Designing a nanobody against a PqqD family peptide chaperone

The target was the HPr-rel-A system PqqD family peptide chaperone from Lamprocystis.

Target sequence: MKGTTPGGDRYLSPADTRVVATWGAESSVYCRRTGDTHLLSILPAELLAMLPPEPTDLETITTRMARSCAQPVTPEWTARIRSMLDELVRLELVDRLPE

Starting nanobody, numbered sequentially rather than by an antibody scheme: QVQLQESGGGLVQAGGSLRLSCATSTHLSSIFAMAWFRQAPGKEREFVAVLRRSRGITDYANSVKNRFTISRDNAKNTVYLQMNSLKPEDTAVYYCAAILRSDASGGFYLFNNWGQGTQVTVSS

Backbone model:
């Protein structure tokens, strides 16, 4: 078989990469790596706040978010969480570790 | 694209007041959100206040709550920051920033329009 790594990607959000100000359900997020300032609505802000500094797999993240938001874990929910994680990685607010 | 121009900064004694203005090059109805940020020397830029287009909802950093008020004048396409009970800790360059529209999905917005900044200096 291929000499590939097991499992799916893992995600982490090191606290030192950003400065967050939360007001109401939304957050202003300054990214130290890019210098950009973002406004995150309630769901991406909650996702960013919930990610621990240690690497965590997609299934665990999806389940924790579903519980926090009183939502069922469905393929649509999983796709939504993955899409937000991909965007957070693109914005350099979250790190993706393959493996 | 929108141009933002801050004015109204200056030197003021502690306990005093200033009103900052942010003139925009477009109607305020075309702006999703307007915010004030500040940056003191050697420190990172920090959020101060936001005014959202929907219902004119406002919010503030805890450090300025009850002392600062963000407001707008639609006829003049201008957003204001009224700063009362100023403290030396409020000394900073104050920036106006705007989100013109949401191009991001999933609730991600970028403050992509910034003014040049206006200096506020609060002496003790």
């Amino acid at each position: 078989m291929k000499g590939t790594t097991p499992g799916g990607d893992r995600y982490l959000s090191p606290a030192d990469t950003r400065v967050v100000a939360t007001w109401g359900a939304e957050s202003s997020v300054y990214c130290r790596r890019t210098g950009d300032t973002h406004l995150l609505s309630i769901l991406p802000a909650e996702l960013l706040a919930m990610l621990p500094p240690e690497p965590t797999d997609l299934e665990t993240i999806t389940t924790r978010m579903a519980r926090s938001c009183a939502q069922p874990v469905t393929p649509e929910w999983t796709a939504r969480i993955r899409s937000m994680l991909d965007e957070l990685v693109r914005l350099e607010l979250v790190d993706r570790l393959p493996e | 694209q929108v141009q933002l121009q801050e004015s109204g900064g200056g030197l003021v004694q502690a306990g005093g007041s200033l009103r900052l203005s942010c003139a925009t090059s477009t109607h305020l109805s075309s702006i999703f959100a307007m915010a004030w940020f500040r940056q003191a020397p050697g420190k990172e830029r920090e959020f101060v206040a936001v005014l959202r287009r929907s219902r004119g909802i406002t919010d503030y950093a805890n450090s300025v709550k009850n002392r600062f008020t963000i407001s707008r004048d639609n006829a003049k396409n201008t957003v204001y920051l009224q700063m009362n009970s100023l403290k030396p800790e409020d000394t900073a360059v104050y920036y106006c920033a705007a989100i013109l529209r949401s191009d991001a999905s999933g609730g991600f917005y970028l403050f992509n329009n910034w003014g040049q900044g206006t200096q506020v200096t609060v002496s003790s």

Every structure and outcome here came from computed predictions of the interface, and no affinity was measured.

1. The first round put threonine in place of Gly106, isoleucine in place of Tyr109 and alanine in place of Leu110, all in the binder's third binding loop, CDR3. This was expected to hurt. Tyr109 had rested against target Leu39 and shared a backbone hydrogen bond with it, while Leu110 had leaned on target Asp36. The variant could not be placed reliably, perhaps because the smaller side chains covered less of this surface.

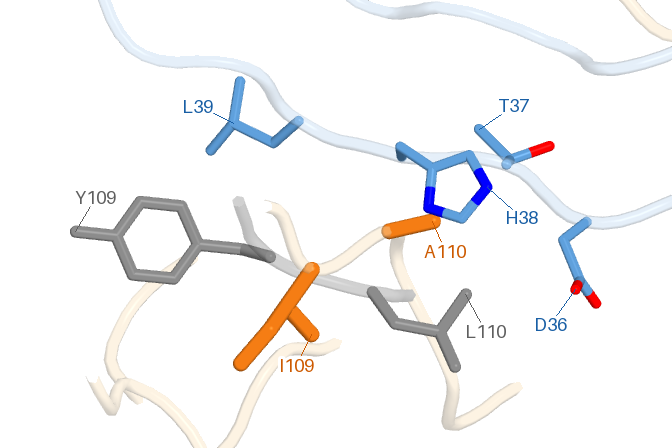
Isoleucine for Tyr109 and alanine for Leu110, overlaid on the earlier pose by target Asp36 to Leu39, with old side chains gray, new ones orange and target residues blue. Dashes in these pictures mark polar contacts in a single prediction; some don't hold up in repeat predictions, and the text doesn't count them.

2. Next came isoleucine in place of Val50 in CDR2, with arginine for Gly106 and phenylalanine for Leu110. These too were expected to hurt. Val50 had sat against target Trp23, and Gly106 had just grazed target Pro44. Each substitution added bulk, but the variant's position was too uncertain to confirm crowding.

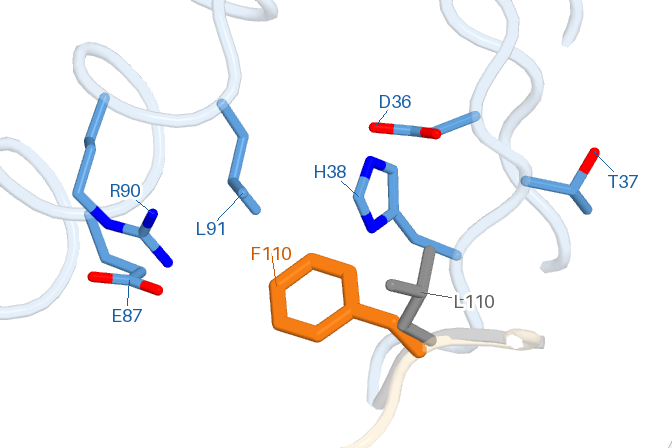
Phenylalanine for Leu110, overlaid on the earlier pose near target Asp36, Thr37 and His38.

3. Histidine in place of Val50, lysine in place of Tyr109 and aspartate in place of CDR3's Phe111 were together expected to hurt. Phe111 had covered target Thr37 and Leu39 and paired its backbone with Thr37. No dependable complex emerged, though charged groups were plausibly poor partners for that hydrophobic leucine.

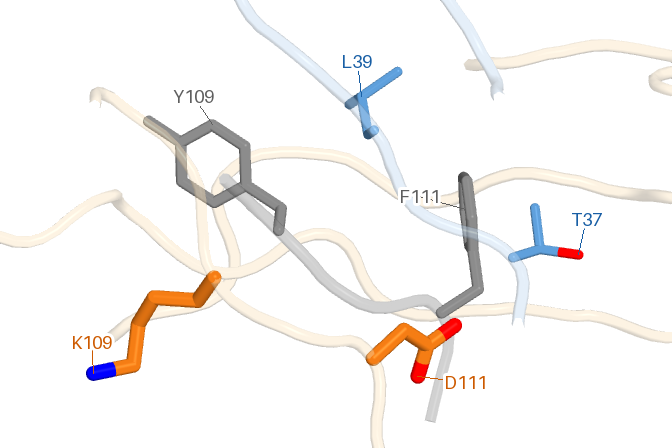
Lysine for Tyr109 and aspartate for Phe111, with target Thr37 and Leu39.

4. CDR3 then received arginine in place of both Ile99 and Phe108, and glutamate in place of Leu110. The expectation was that this would hurt. Ile99 had touched target Leu39, and Phe108 had nestled among target Leu40, Pro44, Met84, Glu87, Leu88 and Leu91. Burying a charge in that largely hydrophobic pocket was probably costly, although the new arrangement stayed unresolved.

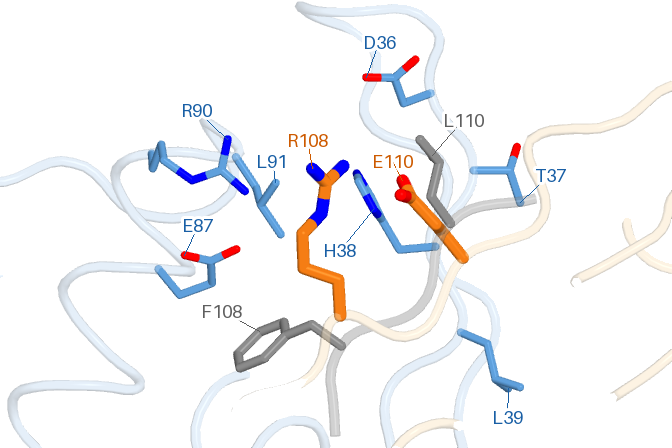
Arginine for Phe108 and glutamate for Leu110, overlaid on the earlier pose near target Asp36, Glu87 and Leu91.

5. This round tried phenylalanine in place of Asp59 in CDR2, tryptophan for Tyr109 and tyrosine for Leu110, a set expected to hurt. Asp59 had lain against target Trp23 and hydrogen-bonded to the backbone of target Gly24. A phenylalanine side chain could not supply that bond, but without a trustworthy pose the cause remained open.

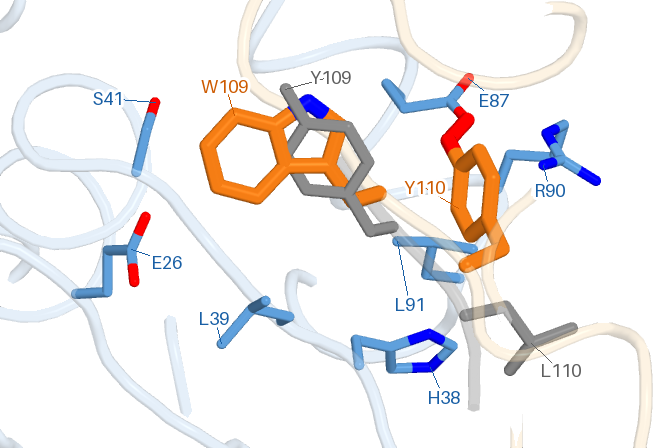
Tryptophan for Tyr109 and tyrosine for Leu110, with target His38, Leu39 and Ser41.

6. Still on the starting sequence, CDR3 took valine in place of Ile99, glycine in place of Asp103 and threonine in place of Ser105. This was expected to help greatly, and it became the working design. The shorter valine gave up steady contact with target Leu39, and the other two positions had no lasting target contact before or after. The contacts did not explain the gain.

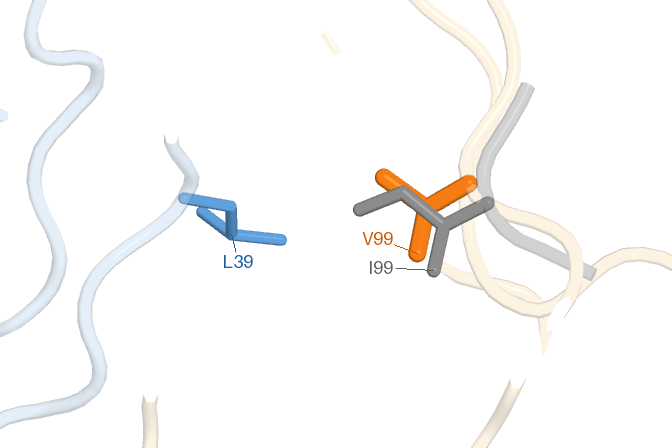
Valine for Ile99, with target Leu39.

7. In CDR1, tryptophan went in place of Phe32 and arginine in place of Ala33, alongside phenylalanine for Leu110. The combination was expected to hurt badly. Both CDR1 residues had only brushed target Leu39, and Trp32 stayed peripheral. Arg33 now pressed on Leu39 and formed a salt bridge with target Glu26, while Phe110 reached target His38 as well as Asp36. However, the binder shifted, which may have outweighed the added contacts.

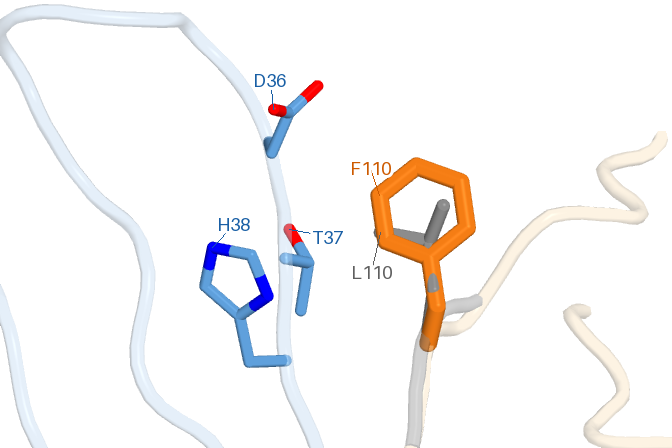
Phenylalanine for Leu110, with target Asp36, Thr37 and His38.

8. Tryptophan in place of Asp59, methionine for Gly106 and tyrosine for Phe108 were expected to hurt severely. The model found no convincing placement. Losing the Asp59 bond to target Gly24, or bringing a hydroxyl into the hydrophobic pocket around Phe108, could each have contributed.

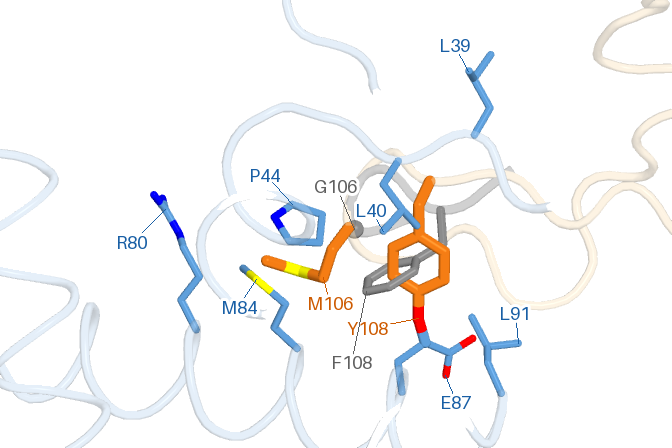
Tyrosine for Phe108 and methionine for Gly106, with target Leu40, Pro44, Met84 and Glu87.

9. The next variant had tyrosine in place of Phe32, arginine for Leu110 and isoleucine for Phe111. It was expected to hurt. Tyr32 gained a hydrogen bond to target Glu26, but Arg110 left target Asp36 and merely skimmed Thr37 and His38. Ile111 kept the backbone bond and the contact with target Leu39, yet no longer packed against Thr37 or His38. Thinner coverage of this strand was a possible cause.

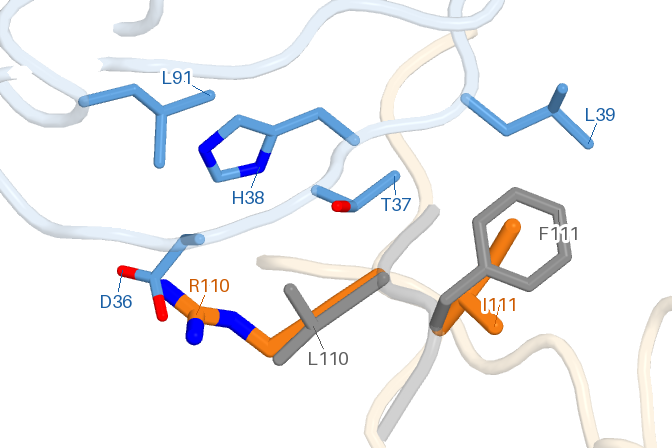
Isoleucine for Phe111 and arginine for Leu110, with target Asp36 to Leu39.

10. Alanine in place of CDR2's Arg52, with proline for Gly107 and valine for Phe111 in CDR3, was expected to hurt a great deal. Arg52 had formed a salt bridge with target Glu26, and Gly107 had bonded to target Ser41 through its backbone. Alanine removed the charge, and proline, rigid and lacking an amide hydrogen, may have disturbed the backbone pairing. No reliable structure was available to check either idea.

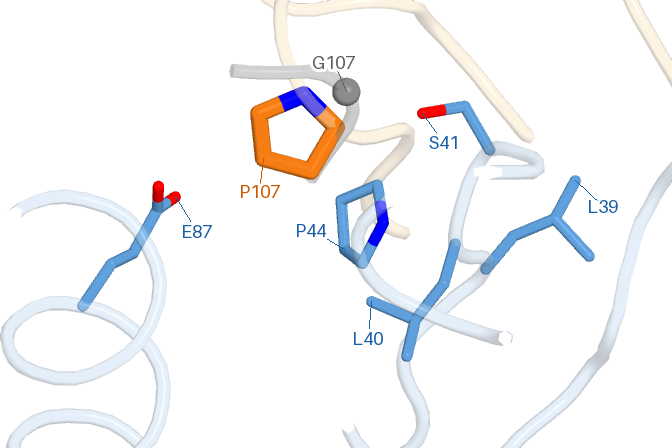
Proline for Gly107, with target Leu40, Ser41 and Pro44.

11. Histidine in place of Asp59, tryptophan for Gly106 and serine for Leu110 were expected to make little difference, and were not kept. His59 stayed against target Trp23 but lost the Gly24 bond, while Trp106 hardly met the target. Ser110 traded contact with target Asp36 for a hydrogen bond to His38, and binder Thr105 engaged target Glu87. Gains and losses may have cancelled.

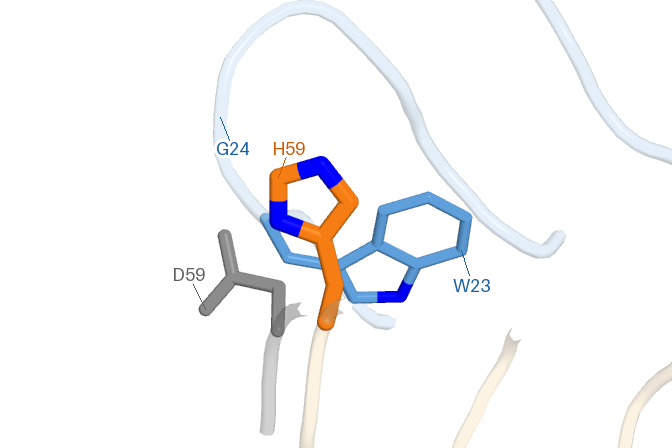
Histidine for Asp59, with target Trp23 and Gly24.

12. Tyrosine in place of Phe32 returned, now with alanine for Leu100 and glutamate for Gly106 in CDR3. These were expected to help, and all entered the working design. This time Tyr32 settled against target Leu39, which the phenylalanine had only grazed. Position 100 had no steady contact either way, and Glu106 only lightly met target Arg80. Better cover of Leu39 was plausible as a reason, but no substitution was tested alone.

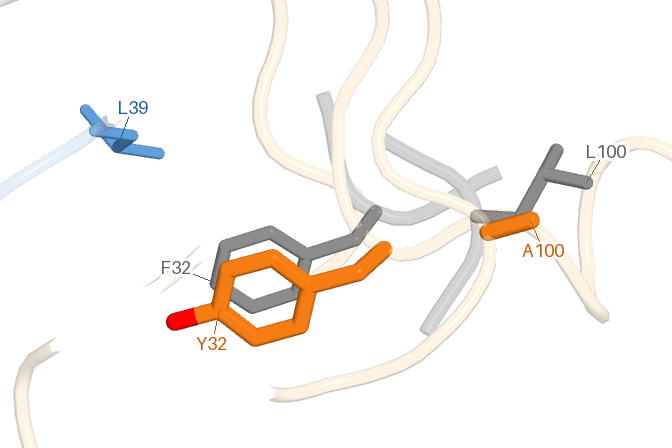
Tyrosine for Phe32 and alanine for Leu100, with target Leu39.

13. Glycine in place of Ala100 came with threonine for Leu110 and valine for Phe111. The set was expected to help and was carried forward. Thr110 exchanged target Asp36 for packing and a hydrogen bond with His38, a good match for a small hydroxyl-bearing side chain. Val111 held on to target Thr37, backbone bond included, but let go of His38 and Leu39, and Gly100 stayed off the target. Elsewhere, framework Glu44 reached target Val19, and binder Asp59 moved its hydrogen bond from target Gly24 to Trp23. There were apparent costs too: Asp59 neared the like-charged target Glu26, binder Val50 left Trp23, and binder Gly107 lost part of its bonding to target Ser41.

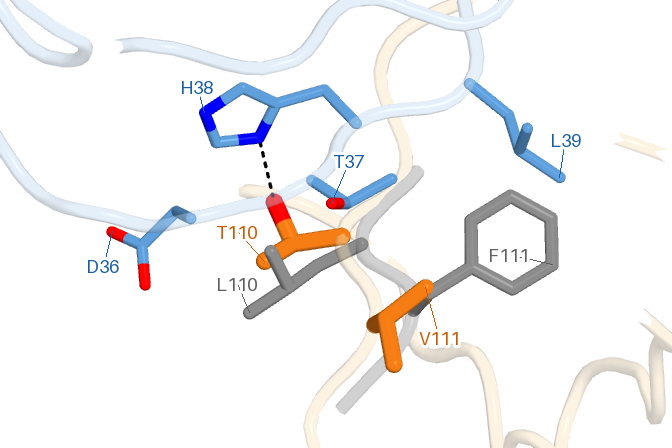
Valine for Phe111 and threonine for Leu110, with target Asp36 to Leu39.

14. Leucine in place of Arg52, serine for Thr105 and phenylalanine for Tyr109 were expected to hurt sharply. The salt bridge to target Glu26 vanished. Thr105 had by now settled on the target helix at Ser83, Met84 and Glu87, and serine still hydrogen-bonded to Ser83 but packed only against Glu87. Phe109 preserved the tyrosine's contacts, so suspicion fell on the lost charge and the lost methyl group.

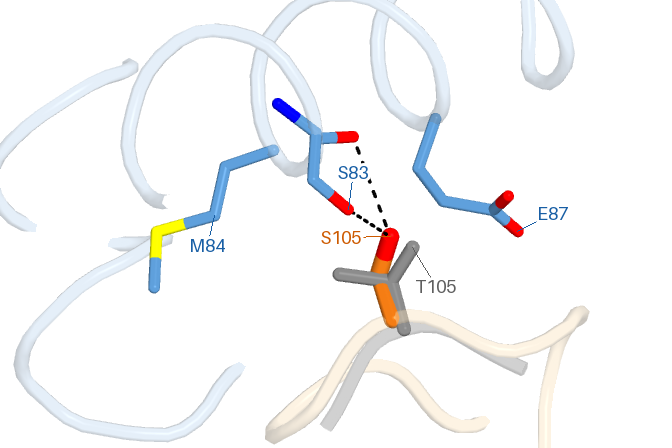
Serine for Thr105, with target Ser83, Met84 and Glu87.

15. Lysine went in place of Val50, with aspartate for Ser102 and arginine for Gly103 in CDR3. This was expected to hurt. Lys50 gained a salt bridge to target Glu26, but the hydrogen bonds from Ser102 to target Glu87 and Arg90 disappeared, and neither new CDR3 residue held the target. Repulsion between Asp102 and Glu87 may have played a part.

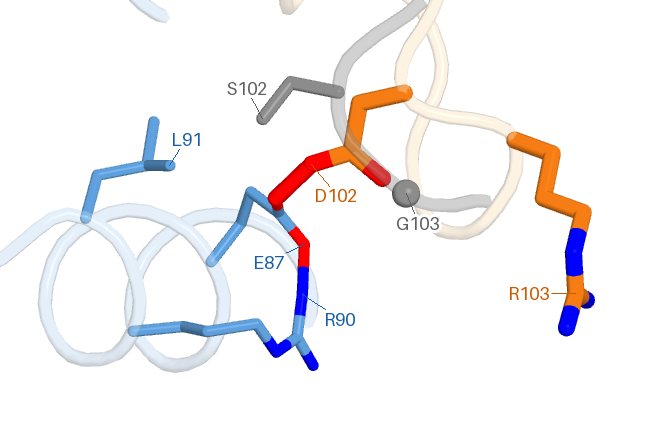
Aspartate for Ser102 and arginine for Gly103, with target Glu87, Arg90 and Leu91.

16. Threonine in place of Arg52, serine for Glu106 and proline for Thr110 followed, and were expected to hurt greatly. The bridge to target Glu26 was lost again, as was a faint touch on target Pro44. Pro110, having no hydroxyl, dropped the hydrogen bond to target His38. New packing elsewhere, including binder Val50 on target Trp23, apparently could not compensate.

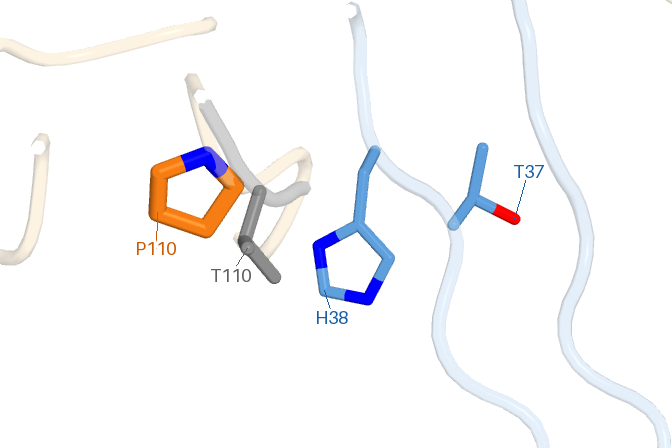
Proline for Thr110, with target Thr37 and His38.

17. This round put phenylalanine in place of Gly103, histidine in place of Gly107 and tyrosine in place of Phe108. It was expected to hurt badly. His107 kept the backbone pairing with target Ser41 and reached Pro44, Met84 and Glu87, while Tyr108 met target Leu91 but lost Pro44, Met84 and Leu88. Phe103 found no steady partner, and binder Ser102 lost its bonds to the helix. The histidine may have partly displaced its neighbour from the pocket.

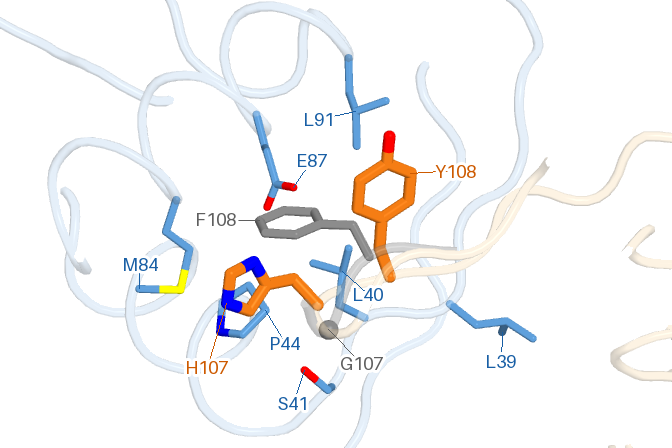
Tyrosine for Phe108 and histidine for Gly107, with target Ser41, Pro44, Met84 and Glu87.

18. Serine in place of Thr105, with proline for both Tyr109 and Val111, was expected to hurt severely. Those last two residues had paired their backbones with target Leu39 and Thr37. Proline cannot donate a backbone hydrogen bond, so the pairing probably failed, although the complex could not be modelled with confidence.

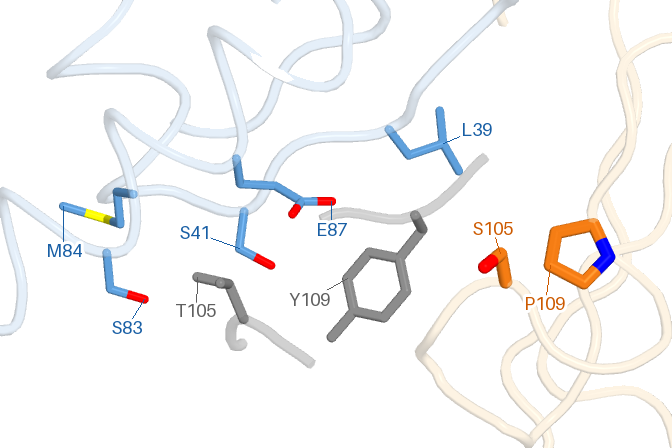
Proline for Tyr109 and serine for Thr105, overlaid on the earlier pose near target Leu39, Ser83 and Glu87.

19. Tyrosine in place of Gly103, arginine for Phe108 and phenylalanine for Tyr109 were expected to hurt a great deal. As in round 4, arginine replaced the ring that had filled the target's pocket, and no credible pose remained. The buried charge was a likely culprit, though added bulk at position 103 could also have mattered.

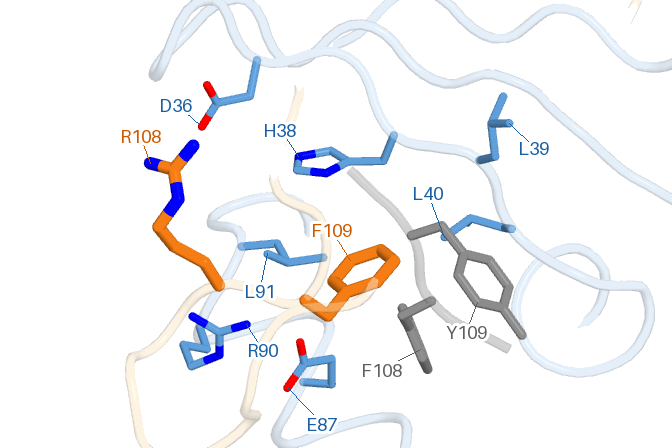
Phenylalanine for Tyr109 and arginine for Phe108, overlaid on the earlier pose near target Leu39, Leu40 and Glu87.

The best design was the working design from round 13, carrying Tyr32, Val99, Gly100, Gly103, Thr105, Glu106, Thr110 and Val111. It was predicted to be far better than the start, with a confidently modelled interface.

Final sequence: QVQLQESGGGLVQAGGSLRLSCATSTHLSSIYAMAWFRQAPGKEREFVAVLRRSRGITDYANSVKNRFTISRDNAKNTVYLQMNSLKPEDTAVYYCAAVGRSGATEGFYTVNNWGQGTQVTVSS

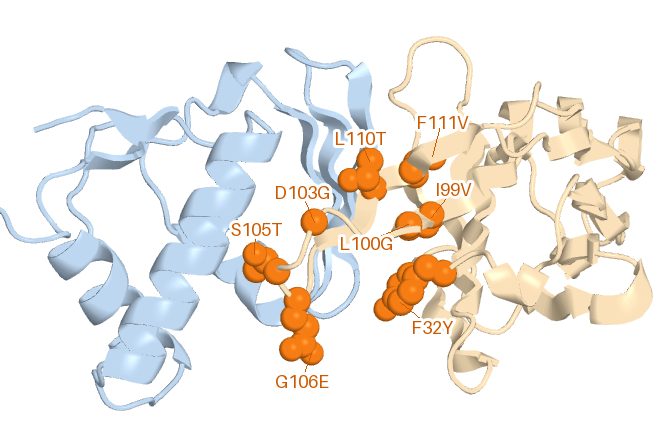
The final complex, with the target pale blue, the binder pale orange and side chains that differ from the start as orange spheres.

The predictions favored a CDR3 laid along the target's strand, with the backbones of binder positions 107, 109 and 111 bonded to target Ser41, Leu39 and Thr37. Along that stretch they favored glycine at 107, phenylalanine at 108 for the hydrophobic pocket, an aromatic ring at 109, and threonine at 110 together with valine at 111. Small hydroxyl side chains at binder positions 102 and 105 suited the polar residues of the target helix. Outside CDR3, binder Arg52 and Glu44 matched the charges of target Glu26 and Arg32, binder Phe47 and Asp59 held target Trp23, and framework Phe37 and Trp114 covered target Thr37.

They disfavored variants that put proline in the paired stretch, replaced Phe108 with arginine or tyrosine, removed Arg52, or put a bulky residue at 103. Extra contacts alone did not ensure a predicted gain, and because substitutions always came in groups, each of these preferences remained an inference.